# Fitting a minibinder to a bacterial transcriptional regulator

How do you hold on to a surface that is greasy and charged at once? The site we are looking at, on a transcriptional regulatory protein from Pseudomonadota, mixes leucine, isoleucine and aromatic rings with arginines. Nonpolar groups invite burial, while charges need water or a partner, and a binder has to accommodate both. Every structure and binding effect here comes from computation, and none has been measured.

The target sequence is: MSQSEICPEFERINQVLARVGDRWSVLLVISMARNGASRFNELKHRLGISQRMLSVTLKALERDGLVVRTHYPEIPPKVEYALSEMGLSFHAAVDALGYWAVENLEAIDLARASYDEG

Our starting minibinder, 65 residues long, is: MTIDELMKKPSFRKAMGEILKEEFSKIDNGVSVEEAVYSNAVFGIALAEYGIDGLKELYEKLKNE

Co-folded model of the target and the binder:
Amino acid sequence: MSQSEICPEFERINQVLARVGDRWSVLLVISMARNGASRFNELKHRLGISQRMLSVTLKALERDGLVVRTHYPEIPPKVEYALSEMGLSFHAAVDALGYWAVENLEAIDLARASYDEG
Amino acid sequence: MTIDELMKKPSFRKAMGEILKEEFSKIDNGVSVEEAVYSNAVFGIALAEYGIDGLKELYEKLKNE
């Protein structure tokens, strides 16, 4: 009996949750939430991310439906990346974790100090 | 919440200056921006909000305080 037969929804949920743990996925979401629609080279320059890492991460975000790639038929042609509605809601979830971290920072500092003193 | 909001707190503002000093020193010595992002999550979030040029401007401003 394979693991997939026991818990099929777990693997799909795990794939979604893994996106939260991917540092550059989260940072690209934050950047586009802050700055709006952005071209590839704008994101690359803004974040100092390599072209390879940016390309891989944007494709993953697009595949997950968090980012929309739009081709504008102007002269010269323009391609922009922006958060989808689902991407904006993902950003809201990320932001909620940030609030939790700030709210608990003093308590965490105290816990760390206690642990480190033994 | 945003780095801009946190920067209103004097203690966070001081910590940000120290973070930027450390991470930009590493980058000046050949550490990639990608590596700096992995070593410090606050640097990464600030980078995402300000962009690399905006973060350099912030660092220069904080050095003069």
């Amino acid at each position: 009996m394979s693991q997939s037969e026991i818990c099929p929804e777990f693997e799909r949920i795990n794939q979604v949750l893994a996106r939260v743990g991917d540092r550059w996925s989260v940072l690209l979401v934050i950047s586009m939430a802050r700055n709006g629609a952005s071209r590839f080279n704008e994101l690359k320059h803004r974040l100092g991310i390599s072209q390879r890492m940016l390309s891989v991460t944007l494709k993953a975000l697009e595949r997950d439906g968090l980012v929309v790639r739009t081709h504008y038929p102007e002269i010269p042609p323009k391609v922009e990346y922006a958060l989808s509605e689902m991407g904006l809601s993902f950003h809201a979830a990320v932001d909620a974790l940030g609030y939790w971290a700030v709210e608990n920072l003093e308590a965490i500092d105290l816990a760390r100090a206690s642990y480190d003193e033994g | 919440m945003t780095i801009d909001e946190l920067m209103k707190k004097p203690s966070f503002r001081k910590a940000m200056g120290e973070i930027l000093k450390e991470e930009f020193s590493k980058i000046d010595n050949g550490v990639s921006v990608e590596e700096a992002v992995y070593s410090n999550a606050v640097f990464g979030i600030a980078l995402a909000e300000y962009g690399i040029d905006g973060l350099k401007e912030l660092y220069e401003k904080l050095k003069n305080e």

The binder's N-terminus and helix 1 lie against the target's Y99 and V102. Helix 3 meets the target's R23, W24 and S50, helix 4 covers its L27 and I30, and helix 5 touches its R46. The binder's D4 and E49 both form salt bridges with the target's R34.

Mutations are always in the binder. We build each candidate on the working design, the best so far, and compare it with that design.

## Helix 4 and its flanks

We begin with Y38F and G44N, a variant predicted to perform far worse than the working design. Y38, in helix 3, rests on the target's R23 and W24, while G44, in helix 4, only grazes the target's L27. The variant has no reliable docked structure. A polar amide beside that leucine could be unwelcome, but we cannot separate it from the lost hydroxyl.

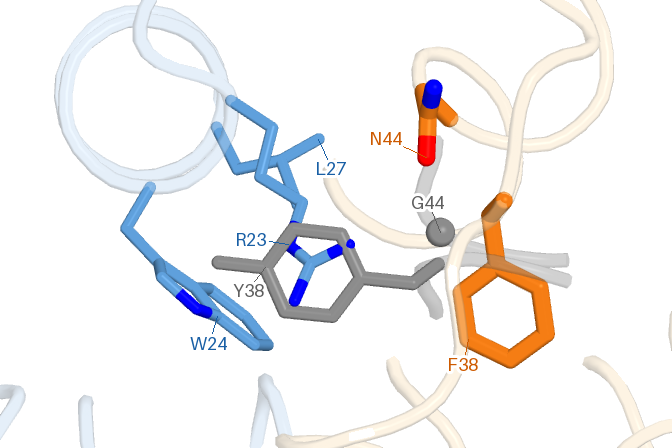
Y38F and G44N near the target's R23, W24 and L27, with old side chains gray, new ones orange and target residues blue. In every panel, a dashed line is a polar contact in that particular model; a bond that most other predictions lack is treated as absent in the text.

After A41S and A48H, both in helix 4, predicted binding deteriorates sharply. A41 skims the target's R23, and A48 sits against the target's L27 and I30. Again no dependable complex emerges. Histidine may be too large and polar for the space a methyl group fills, though the serine could contribute.

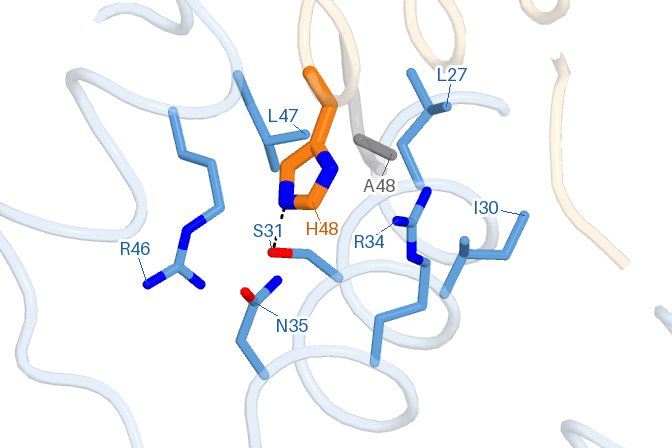
A48H with the target's L27, I30 and surrounding residues.

With K9Q and E49Q introduced, computed affinity holds steady, and we keep the working design. Loop residue 9 gives up a marginal contact with the target's V102. Residue 49 trades its salt bridge for packing on the target's I30 and a backbone hydrogen bond to R34, which suggests that its charge is replaceable.

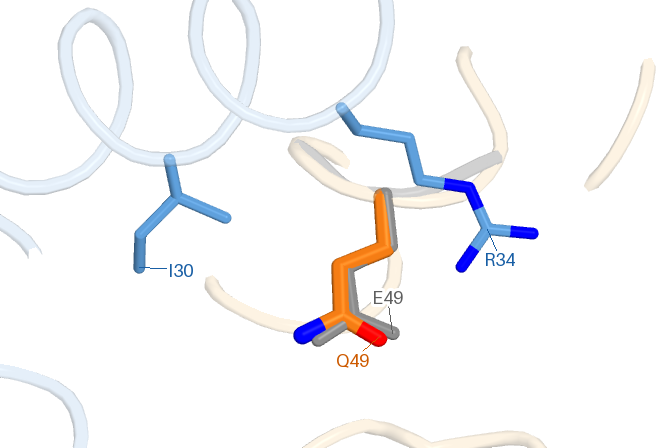
E49Q beside the target's I30 and R34.

With G51A, the binder is predicted to hold the target less tightly. G51, in the loop between helices 4 and 5, only brushes the target's R46, yet alanine leaves the binder's placement uncertain. So faint a contact explains little. Perhaps the turn needs a backbone shape that glycine adopts more easily.

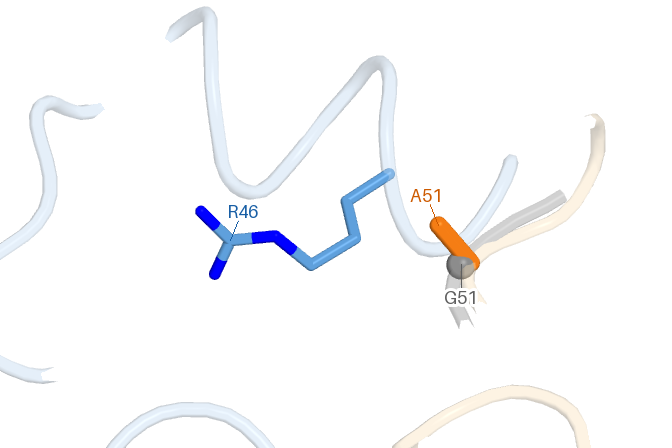
G51A near the target's R46.

The G44K, L47R candidate performs far worse than the working design in the prediction. It swaps the glycine near the target's L27, and the leucine lying on the target's own L47, for long cations, and no convincing complex forms. Positive charge plausibly suits neither those leucines nor the arginines around them.

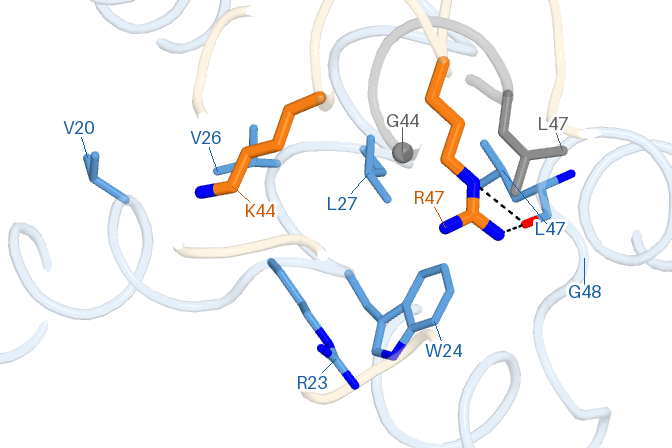
G44K and L47R with the target's W24, L27, L47 and their neighbours.

Modelled binding also deteriorates heavily after K9F and G51E. Both loop residues start with only glancing contacts, to the target's V102 and R46 respectively, and the variant cannot be placed with confidence. Glutamate might have paired with that arginine, but the result fits a need for glycine at 51. The phenylalanine's share is unknown.

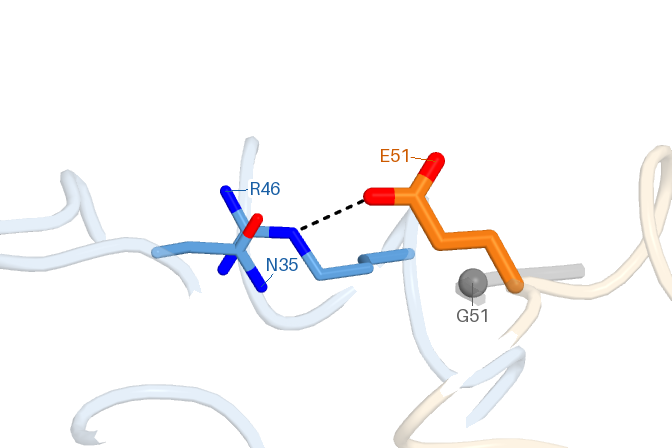
G51E near the target's N35 and R46.

## Around the target's arginines

With T2I and E49L, predicted affinity rises. In helix 1, T2 hardly reaches the target's R34, whereas I2 settles on the target's G98, Y99 and V102. L49 exchanges the salt bridge for packing on the target's I30 and R34; remember that arginine has a hydrocarbon stem as well as a charge. Nearby, the binder's M1 shifts from Y99 and V102 toward the target's D95, and its E5 meets Y99. Added nonpolar burial probably helps, though we cannot divide the credit. Both mutations enter the working design.

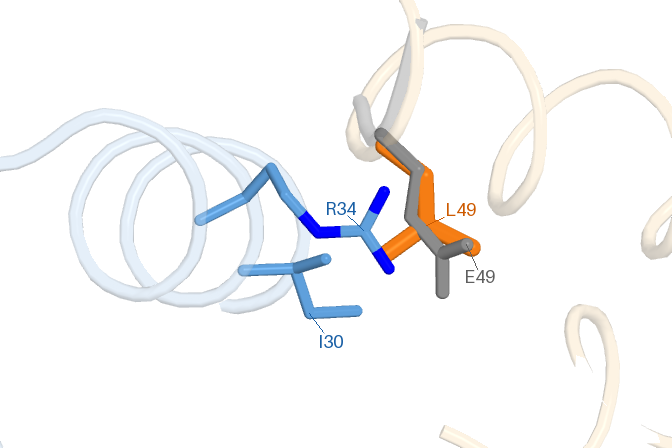
E49L beside the target's I30 and R34.

With Y38A, the binder appears, by computation, to bind just as tightly. Alanine scarcely reaches the target's R23, on which the tyrosine rests, and the binder's V37 loses its backbone hydrogen bond to that arginine. The ring seems dispensable, which points suspicion toward G44N in our first candidate. We keep Y38.

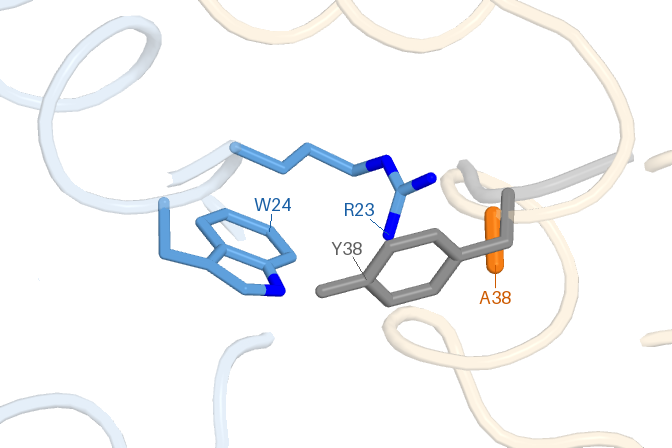
Y38A near the target's R23 and W24.

A variant carrying A48G and L49S is expected to perform worse than the working design. Glycine only skims the target's L27 and I30, where alanine is well seated, and serine replaces leucine's packing with hydrogen bonds to the target's R34. The binder's V37 also leaves L27. New contacts at the N-terminus apparently cannot repay the lost nonpolar cover.

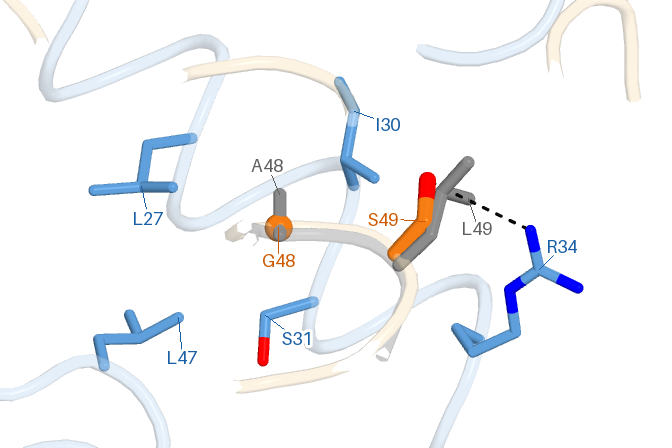
A48G and L49S with the target's L27, I30 and R34.

After Y50A, predicted binding remains comparable. This tyrosine at the end of helix 4 merely grazes the target's R34, and alanine makes no lasting contact, although the binder's A48 gains a backbone hydrogen bond to the target's S31. A large residue near an interface need not contribute much. The working design stands.

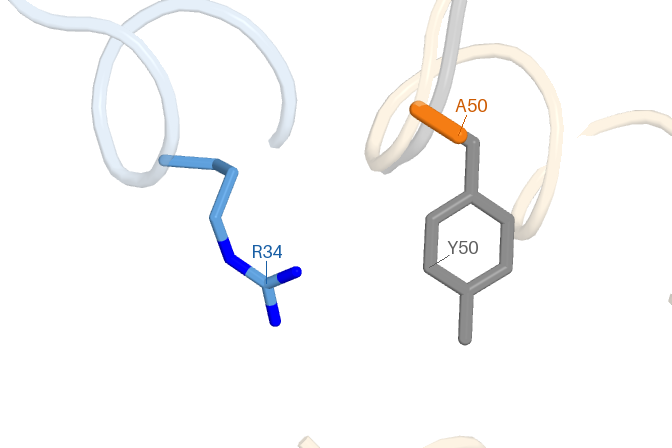
Y50A near the target's R34.

## The N-terminus

With M1A introduced, computed affinity rises. The methionine lies on the target's I30 and D95. Alanine gives that up and makes a backbone hydrogen bond to the target's Y99, while the binder's L6 regains its packing on V102. A shorter side chain may let helix 1 seat better. We carry A1 forward.

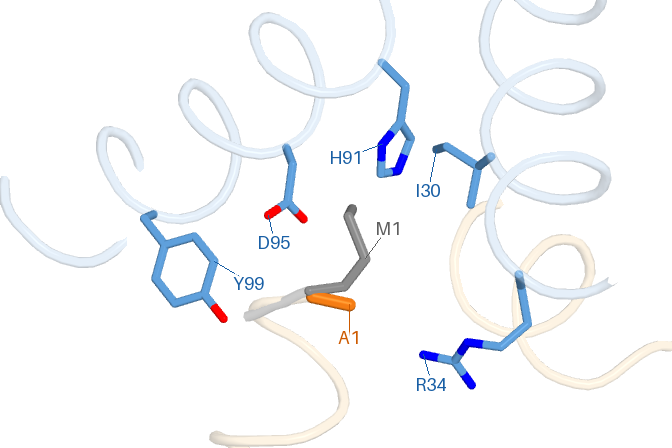
M1A with the target's I30, D95 and Y99.

With A1G and L6V, the binder is predicted to bind far less tightly. Glycine loses the hydrogen bond to the target's Y99, while valine still reaches the target's V102. Farther off, the binder's I52 stops packing on the target's R46. Both new residues favor helices less than the old ones, so either might unsettle this end of the chain.

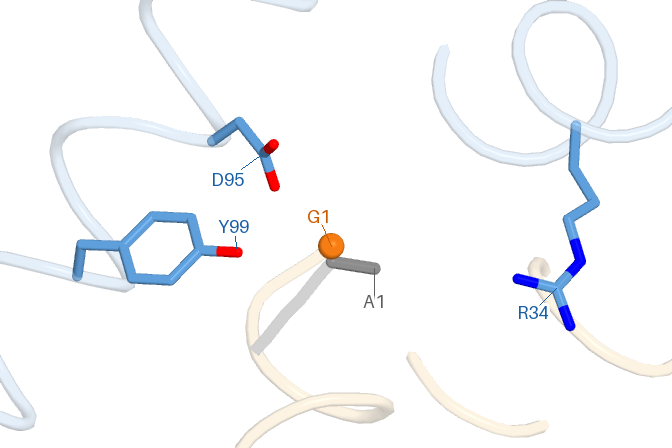
A1G near the target's R34, D95 and Y99.

The I2S variant is computed to perform far worse than the working design. Isoleucine covers the target's G98, Y99 and V102; serine hardly touches them, and the hydrogen bond from the binder's A1 to Y99 disappears. Because this mutation comes alone, it is good evidence that position 2 needs nonpolar bulk.

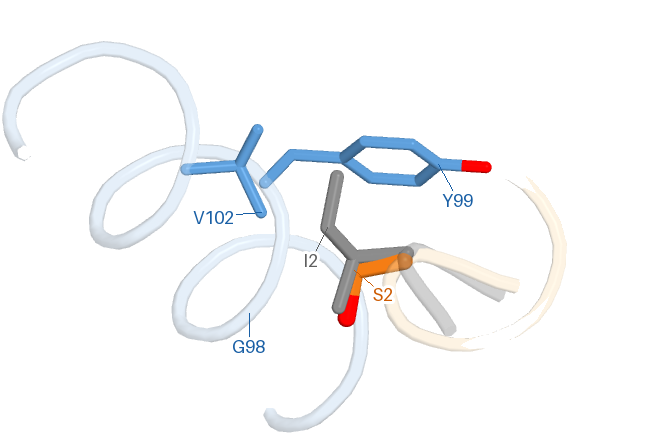
I2S facing the target's G98, Y99 and V102.

After I2T and E34S, modelled binding deteriorates. Threonine keeps the target's G98 and Y99 but misses V102, and A1 again loses its hydrogen bond. In helix 3, serine gives up glutamate's hydrogen bonds to the target's S50 and bonds to W24 instead. Threonine's partial coverage fits our reading of position 2, but either mutation could carry the cost.

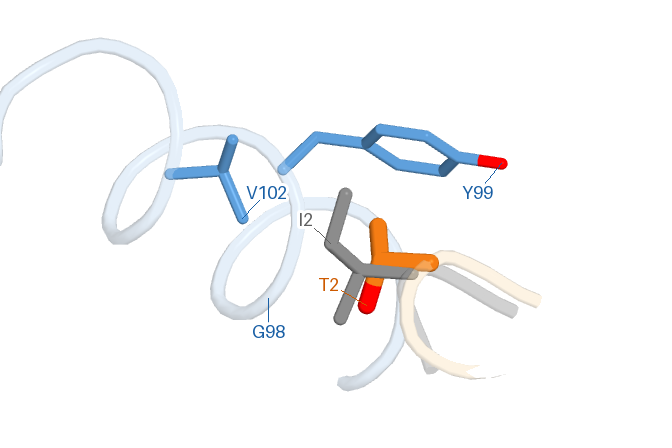
I2T facing the target's G98, Y99 and V102.

## Helices 3 to 5

With E34D and G44A, predicted affinity rises. Aspartate sheds glutamate's packing on the target's W24 but keeps the hydrogen bonds to the backbone and side chain of the target's S50. Alanine rests on the target's L27, which glycine only brushes. The binder's D53 loses a hydrogen bond to the target's H45. A methyl at 44 may fill a gap too tight or greasy for asparagine and lysine, while steadying the helix, but neither mutation is tested alone. Both join the working design.

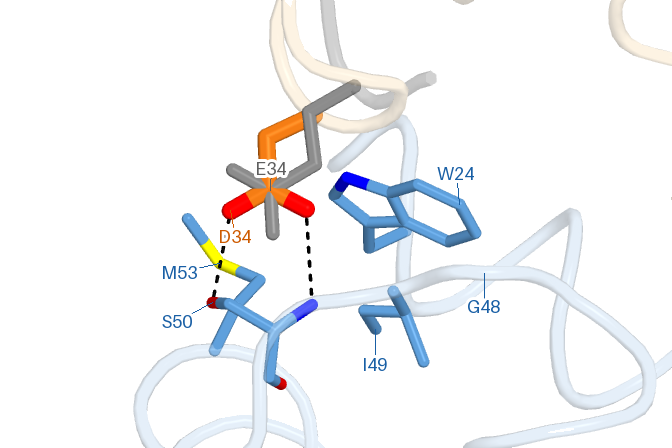
E34D with the target's W24, S50 and neighbouring residues.

With L49Q, the binder appears in the model to bind far less tightly. Glutamine makes only glancing contact with the target's I30 and R34, where leucine packs, and the binder's D34 switches from the target's S50 to W24. Earlier, glutamine looked as good as glutamate here. Taken together, these results suggest that leucine offers a nonpolar fit that neither supplies.

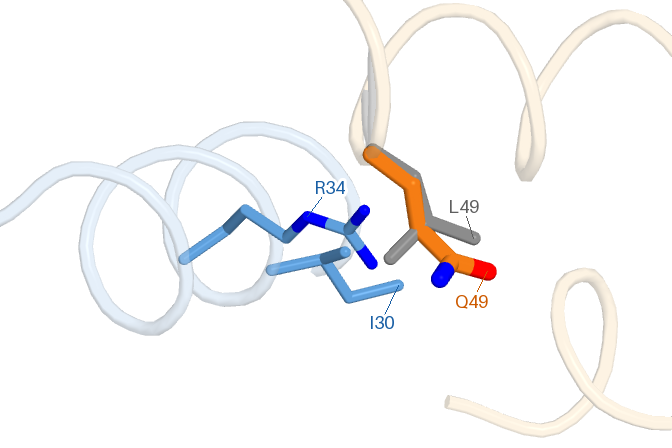
L49Q beside the target's I30 and R34.

The D34Y, L49R variant is predicted to perform far worse than the working design. It removes both the carboxylate bonded to the target's S50 and the leucine on the target's I30 and R34, and yields no trustworthy complex. Tyrosine may crowd the loop, and the new arginine may repel R34.

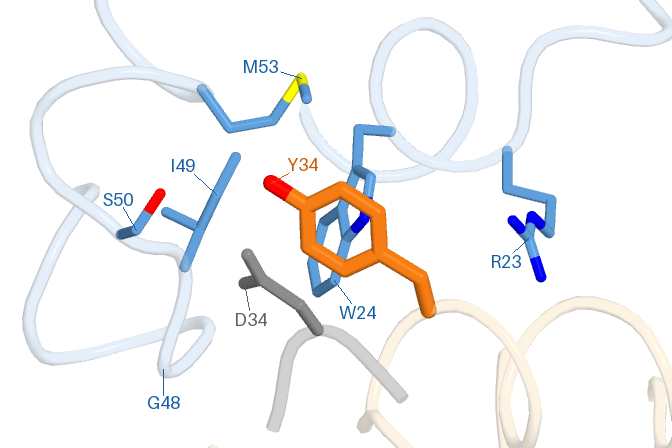
D34Y with the target's W24, S50 and neighbouring residues.

After D4L and V37I, computed binding deteriorates. Leucine in helix 1 loses the salt bridge and scarcely reaches the target's R34. Isoleucine in helix 3 preserves valine's contacts with the target's R23, W24 and L27 and adds packing on R23. Despite new hydrogen bonds elsewhere, the lost charge pair is a plausible cause, although crowding at 37 remains possible.

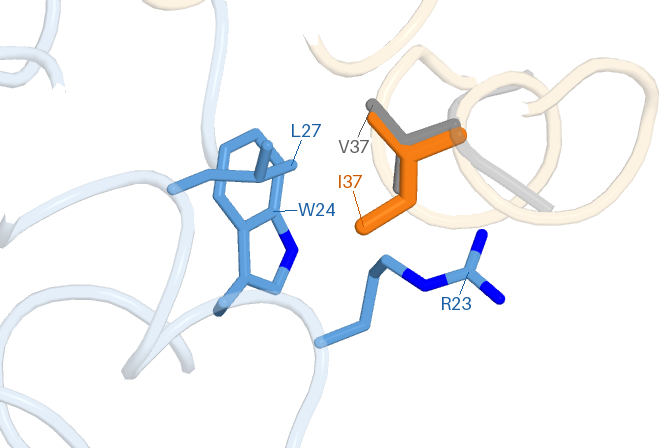
V37I with the target's R23, W24 and L27.

With A48L and I52L introduced, expected affinity falls steeply. A48 fits against the target's L27 and I30, while I52, in helix 5, forms a backbone-to-backbone hydrogen bond with the target's R46. The variant finds no reliable placement. Leucine could make that same backbone bond, so excess bulk at 48 is the likelier explanation, though it is not isolated.

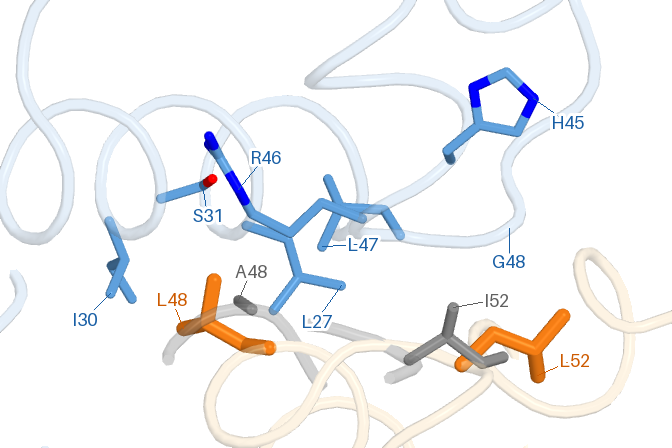
A48L and I52L with the target's L27, I30, R46 and surrounding residues.

## The whole interface

Our best design carries M1A, T2I, E34D, G44A and E49L. It is predicted to bind far better than the starting minibinder, with a confidently modelled interface.

Its sequence is: AIIDELMKKPSFRKAMGEILKEEFSKIDNGVSVDEAVYSNAVFAIALALYGIDGLKELYEKLKNE

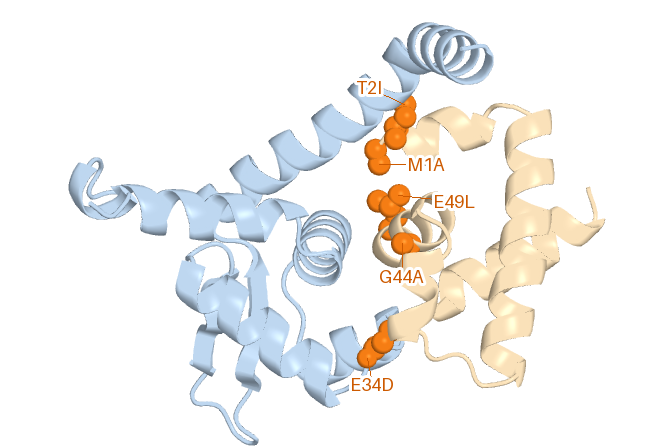
The final complex, with the target pale blue, the binder pale orange and side chains that differ from the start as orange spheres.

So what does this target want? The predictions favor nonpolar side chains of the right size. The clearest cases are the binder's I2, on the target's G98, Y99 and V102, and its L49, on the target's I30 and R34. Alanine is favored over methionine at position 1 and, on evidence from paired mutations, suits 44 and 48 against the target's L27. The binder's L6, V33, V37 and L47 complete the packing, while the rings at 38 and 50 each seem optional.

Around that packing, the favored design keeps specific polar contacts: its D34 with the target's S50, its D4 with R34, and backbone hydrogen bonds from its A1, V37 and I52 to the target's Y99, R23 and R46. The predictions argue against polar replacements at 2 and 49, against replacing glycine at 51 and, more tentatively, against bulk at 44 and 48 or positive charge along the binding face of helix 4.